# Substitutions in a nanobody against a DUF2849 domain-containing protein

The target was a DUF2849 domain-containing protein from Alphaproteobacteria.

Target sequence: MTLQVYTASLLKEGLVAYLCIDTEGSYWSTDLNKAATAETDQAETLKSLAEQAERENIVIAAYAVDVELTENGTRPLENRERIRAYGPTITLPQSSDTKQAIVRAA

Starting nanobody, numbered sequentially: QVQLVESGGGLVQAEGSLRLSCLVSGDSKSFNLMGWYRQAPGKQREFVARINAFGGGRYADSVRGRFTISKDNSKKTLYLQMGSLQPEDTAVYYCSLYYSRDYWGQGTQVTVSS

Computed backbone of the complex, before any changes:
Amino acid sequence: MTLQVYTASLLKEGLVAYLCIDTEGSYWSTDLNKAATAETDQAETLKSLAEQAERENIVIAAYAVDVELTENGTRPLENRERIRAYGPTITLPQSSDTKQAIVRAA
Amino acid sequence: QVQLVESGGGLVQAEGSLRLSCLVSGDSKSFNLMGWYRQAPGKQREFVARINAFGGGRYADSVRGRFTISKDNSKKTLYLQMGSLQPEDTAVYYCSLYYSRDYWGQGTQVTVSS
Repeated sequence: MTLQVYTASLLKEGLVAYLCIDTEGSYWSTDLNKAATAETDQAETLKSLAEQAERENIVIAAYAVDVELTENGTRPLENRERIRAYGPTITLPQSSDTKQAIVRAA
Repeated sequence: QVQLVESGGGLVQAEGSLRLSCLVSGDSKSFNLMGWYRQAPGKQREFVARINAFGGGRYADSVRGRFTISKDNSKKTLYLQMGSLQPEDTAVYYCSLYYSRDYWGQGTQVTVSS
């Protein structure tokens, strides 16, 4: 099943991040495995939150990325997006936790 | 399966008020985000308001201060209180819920006459 997540660059931190949703609303995390997902036709909430985060100057260049859910976590379909998430060599789900950042948004 | 049913739409004069309701039925669970969107003829659907699990609301700039989103968990109902209505608020209003995807109601028509 093909799903979408929203990615952007954190304005202040300069890091690649992904839109996440919890009970308080939305936040951005460098951990792709925490990203909120939706089917392409059912992603209006994600799109609205990403646009709001750009208006609030939390992130820049927000866009949707096609992904699949695997046994090892969320995997971007395009190689460019896998490299952006993990670097040139993909190490799912063994990504380092030492560089995690979380930025709360609306 | 989750189902959303809007009600409370209708014809109202400018500066009037209207309260929309959205009944959530089916496999209801604690949901993180619910909201309202609207679509006027010939326009793209646009965000109006959303509410988190704790009742915190967020609003589009065009409705801030005039509309209030709320919910009653015991009745499984989401509300949109609309005040100071203007003809530009005329649209079909949709209830939405996000839980791993968007869920939508069928919409309720709001028409604001001058």

All structures and outcomes here came from computational prediction, and none was measured in an assay.

## Y98A

The model suggested that Y98A left affinity far lower than before. In the binder's CDR3, Tyr98 had rested against target Ile21, Thr45 and Leu46 and hydrogen-bonded to the backbone of target Thr37. Alanine removed both ring and hydroxyl, and no reliable complex emerged. The starting design remained the template, meaning the best design so far.

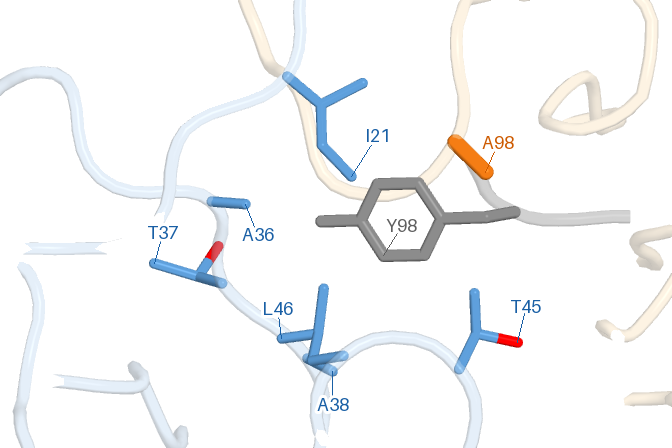
Y98A near target Ile21, Thr37, Thr45 and Leu46, with the old side chain gray, the new one orange and target residues blue. In every panel, a dashed line is a polar contact in that particular model; the description keeps to bonds found in a majority of the models.

## Y98I

The bottom line on Y98I was poorer predicted binding. Isoleucine kept the position hydrophobic but found no stable contact, and the nanobody docked differently. A branched aliphatic group apparently could not replace tyrosine's reach and polar tip.

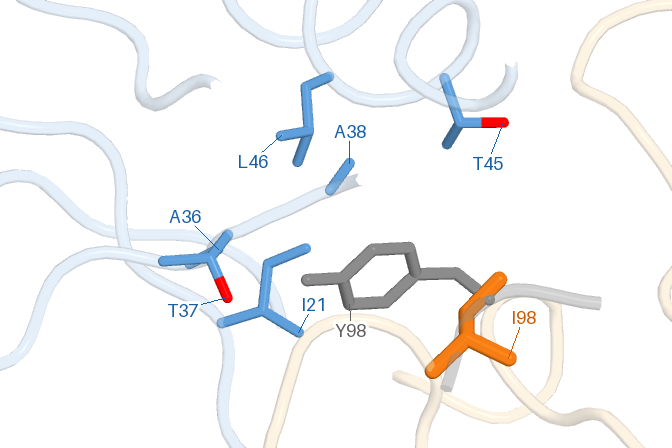
Y98I beside target Ile21, Thr37, Thr45 and Leu46.

## N52Y

The N52Y variant was predicted to gain affinity and became the template. In CDR2, Asn52 had touched target Glu24 and hydrogen-bonded to its backbone. Tyrosine gave up that bond but lay across target Ile21, Glu24 and Gly25, where glycine's lack of a side chain plausibly left room for a flat ring.

Elsewhere, binder Arg45 gained a salt bridge to target Glu44, binder Leu33 reached target Thr45, and binder Phe54 formed a backbone hydrogen bond with target Thr23. Binder Asn32 let go of target Asp22 and Thr23, and binder Tyr37 left target Glu44. The benefit may therefore have involved the wider interface.

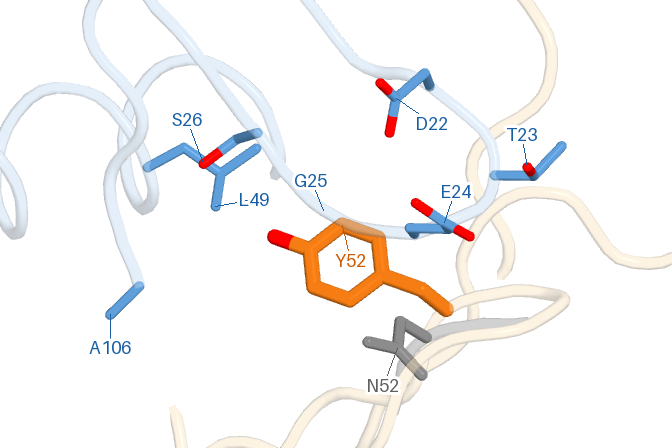
N52Y alongside target Asp22 through Ser26.

## R58L

Modeling suggested that R58L greatly loosened binding versus the template. Arg58 in CDR2 had leaned on Ala106, the target's last residue, and with leucine the nanobody could not be placed reliably. That modest contact did not explain so large a loss.

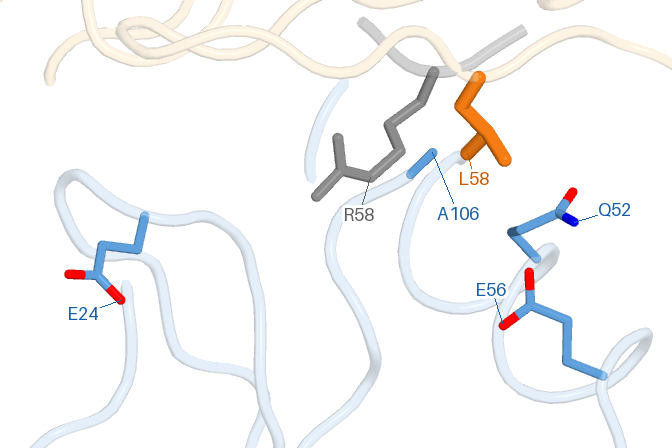
R58L with target Glu24, Gln52, Glu56 and Ala106.

## R101G

The predicted effect of R101G was sharply reduced target engagement. Arg101 in CDR3 had lain against target Glu39 and Gln42, hydrogen-bonding to the latter. Glycine only grazed target Thr70 and Glu71 in a different docking arrangement. Lost polar contact and a floppier loop could both have contributed.

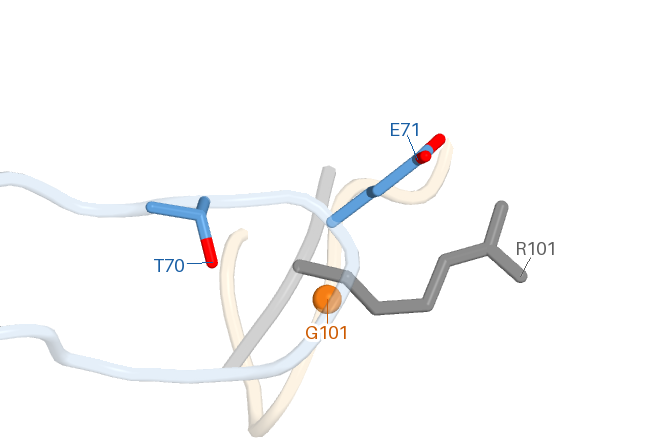
R101G near target Thr70 and Glu71, with the old binder superimposed on the new pose.

## R58M

According to the model, R58M left affinity lower than the template's. Methionine preserved the contact with target Ala106, so touching that residue was evidently insufficient. The loss was milder than with leucine, suggesting that a long, flexible chain helped and arginine's charged tip added something more.

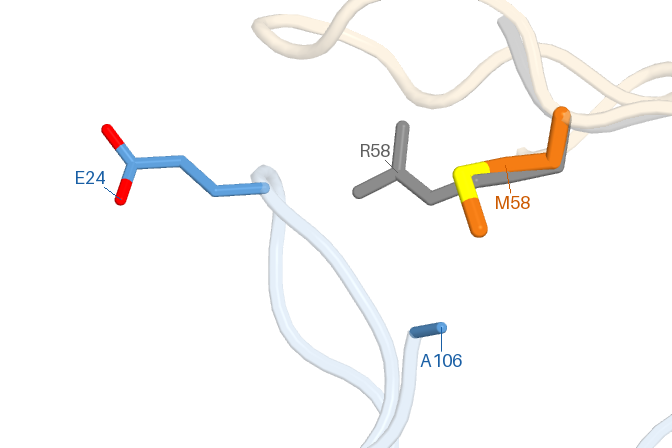
R58M with target Glu24 and Ala106.

## Y52R

For Y52R, the verdict was much poorer predicted binding. Tyrosine had covered target Ile21, Glu24 and Gly25, whereas arginine yielded no dependable complex. A positive charge near the target's glutamate apparently could not compensate for the missing ring.

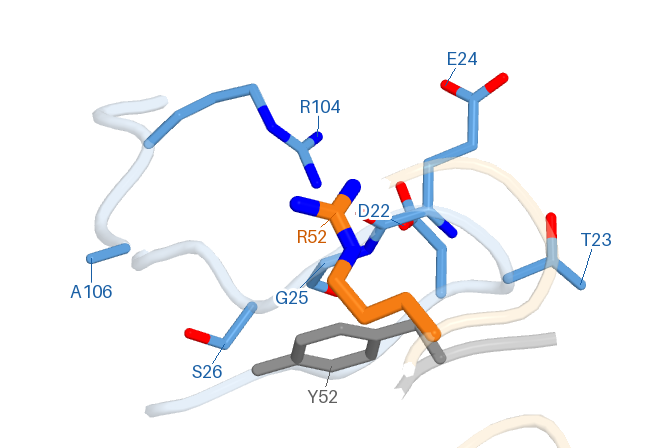
Y52R overlaid on the earlier design's pose, with target Asp22 through Ser26, Arg104 and Ala106.

## D102T

The D102T variant was expected to lose affinity. Asp102 in CDR3 had hydrogen-bonded to the backbone of target Glu44 and Thr45, at the start of a helix. Threonine kept those bonds and others to target Gln42 and Thr45, but lost the packing along target Gln42 to Glu44. The salt bridge from binder Arg45 to target Glu44 also disappeared. A negative charge suits the exposed amides at a helix's N-terminal end, which probably favored aspartate.

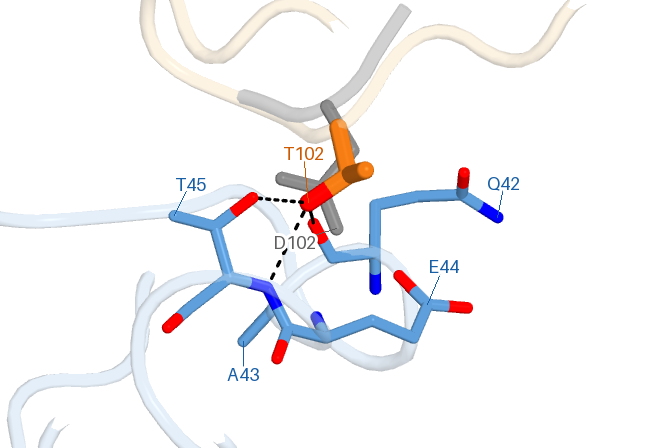
D102T beside target Gln42, Ala43, Glu44 and Thr45.

## Y98F

The modeled complex suggested that Y98F loosened binding greatly. Phenylalanine lacked only the hydroxyl, yet the nanobody shifted and the ring merely brushed target Leu69. Binder Ala53 and Phe54 also lost their backbone bonds to target Thr23. Alongside the alanine and isoleucine results, this pointed to tyrosine's hydrogen bond with target Thr37 as an anchor.

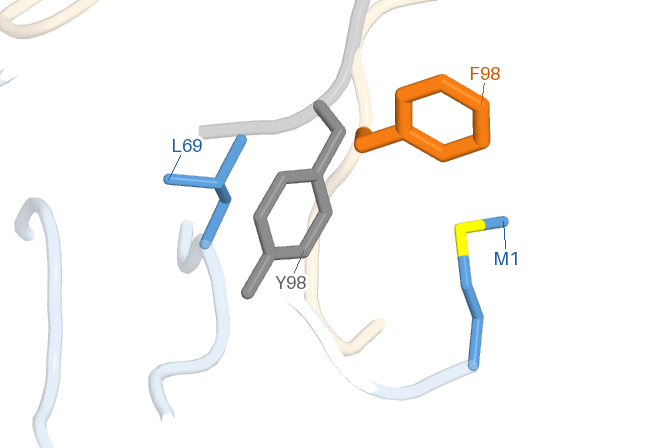
Y98F near target Met1 and Leu69, with the old binder superimposed on the new pose.

## R50F

With R50F, computed target engagement fell far below the template's. Arg50 in CDR2 had hydrogen-bonded to target Ser48 while resting on neighboring Leu49, and phenylalanine gave no credible docking. This stretch of helix seemed to need a polar partner as well as hydrocarbon contact.

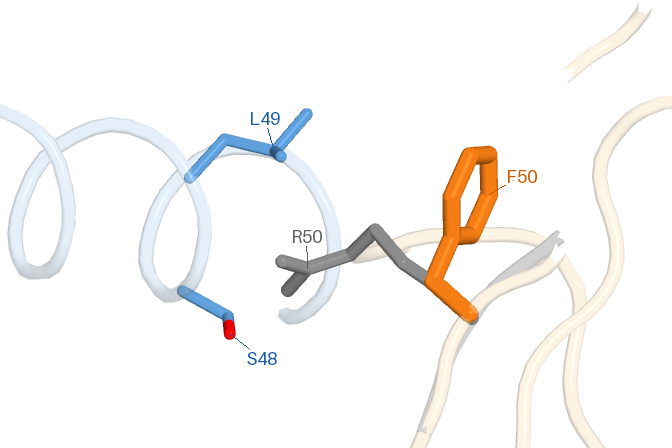
R50F overlaid on the earlier design's pose, with target Ser48 and Leu49.

## F54V

The model suggested that F54V left affinity higher than before, so the substitution joined N52Y in the template. Valine kept CDR2's backbone hydrogen bond and packing with target Thr23 and also touched target Glu24. Binder Asp102 gained a bond to the backbone of target Ala43. The smaller side chain may have let the two loops sit together more snugly.

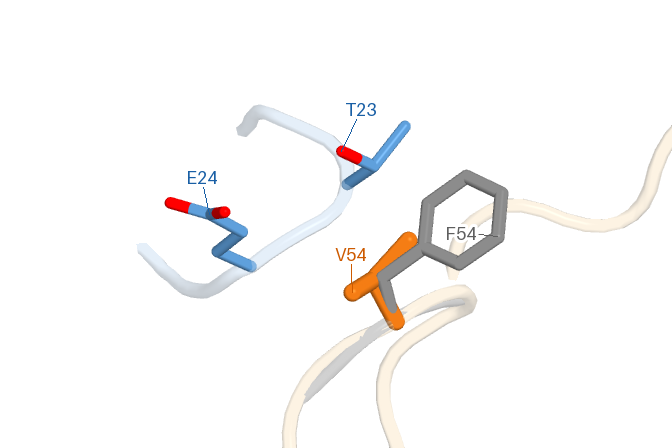
F54V beside target Thr23 and Glu24.

## L33F

The upshot of L33F was far poorer predicted binding. Leu33 in CDR1 had sat against target Thr45, and phenylalanine left the complex without a trustworthy arrangement. The larger, rigid ring may have crowded the target's helix.

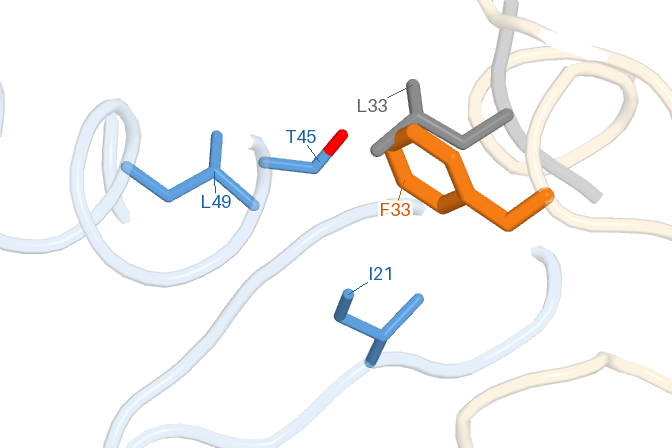
L33F with target Ile21, Thr45 and Leu49.

## G55Y

The G55Y variant was predicted to lose affinity. Gly55 in CDR2 had shared a backbone hydrogen bond with target Thr23. Tyrosine made no lasting contact, and binder Ala53 and Val54 lost their bonds to that threonine too. Glycine's conformational freedom probably allowed the turn that aligned these backbone groups.

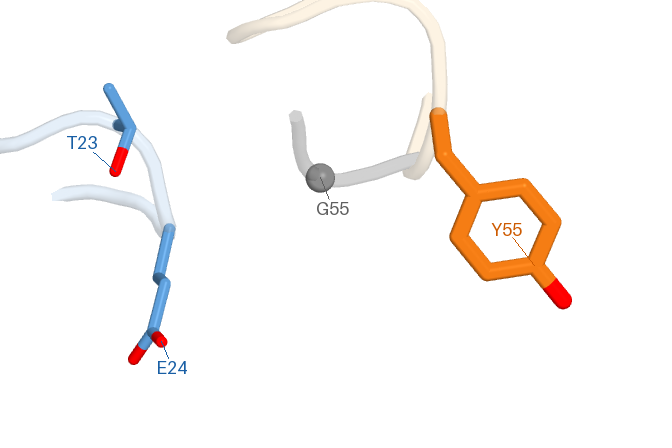
G55Y beside target Thr23 and Glu24.

## Y52L

In the modeled complex, Y52L loosened binding substantially. Leucine lost tyrosine's contacts with target Ile21, Glu24 and Gly25 and only skimmed target Ala106. The backbone bonds from binder Ala53 and Val54 to target Thr23 also went, suggesting that hydrophobicity alone could not seat CDR2.

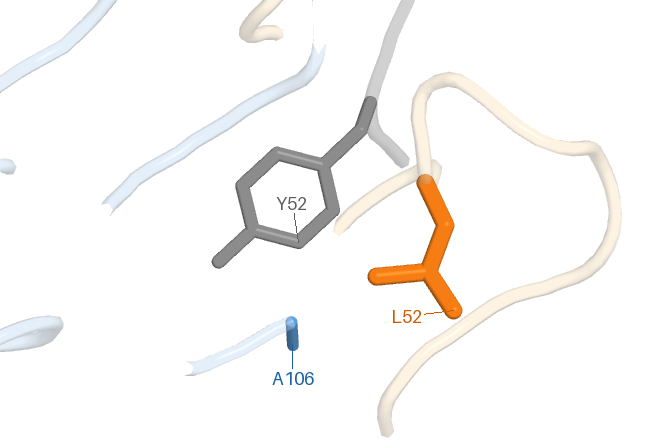
Y52L near target Ala106, with the old binder superimposed on the new pose.

## Y52K

Predicted target engagement with Y52K was greatly reduced. Lysine likewise traded the ring's contacts for a glancing touch on target Ala106. Binder Arg50 and Arg58 picked up target Gln52, but binder Ala53 and Val54 again lost their bonds to target Thr23. Tyrosine had now outperformed asparagine, arginine, leucine and lysine, consistent with a preference for a broad aromatic face.

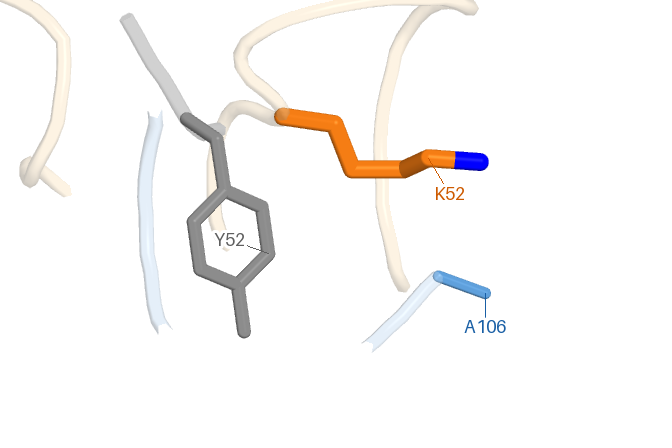
Y52K near target Ala106, with the old binder superimposed on the new pose.

## L33K

The model indicated that L33K left affinity far below the template's. Leucine's contact with target Thr45 gave way to a different orientation, with lysine against target Leu69. Burying a charge at the original site was probably costly.

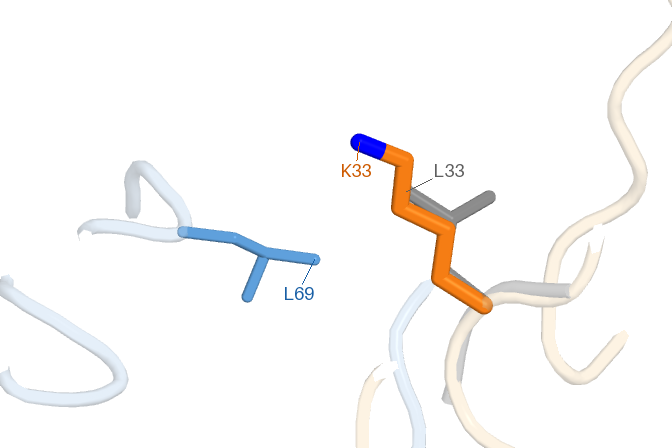
L33K near target Leu69, with the old binder superimposed on the new pose.

## The final design and what this target wanted

The best design carried N52Y and F54V, had a confidently modeled interface, and was predicted to bind far better than the starting nanobody.

Final sequence: QVQLVESGGGLVQAEGSLRLSCLVSGDSKSFNLMGWYRQAPGKQREFVARIYAVGGGRYADSVRGRFTISKDNSKKTLYLQMGSLQPEDTAVYYCSLYYSRDYWGQGTQVTVSS

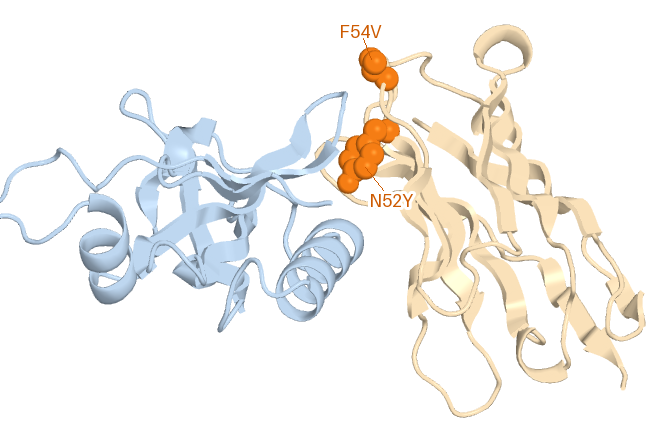
The whole final complex, with the target pale blue, the binder pale orange and the N52Y and F54V side chains as orange spheres.

Around the target's helix, the predictions favored binder Tyr98 for its ring and hydroxyl, Asp102 at the helix's start, and Arg101 and Arg50 for hydrogen bonds to target Gln42 and Ser48. Binder position 33 did best with a medium aliphatic side chain, leucine, over an aromatic or charged one.

At the target's Thr23 and Glu24 loop, they favored a CDR2 with aromatic Tyr52, compact Val54, flexible Gly55 and long, charged Arg58. The changes to avoid, on these predictions, were removing either tyrosine ring or the Tyr98 hydroxyl, neutralizing those arginines or Asp102, and adding bulk at binder position 55, where the backbone itself held the target.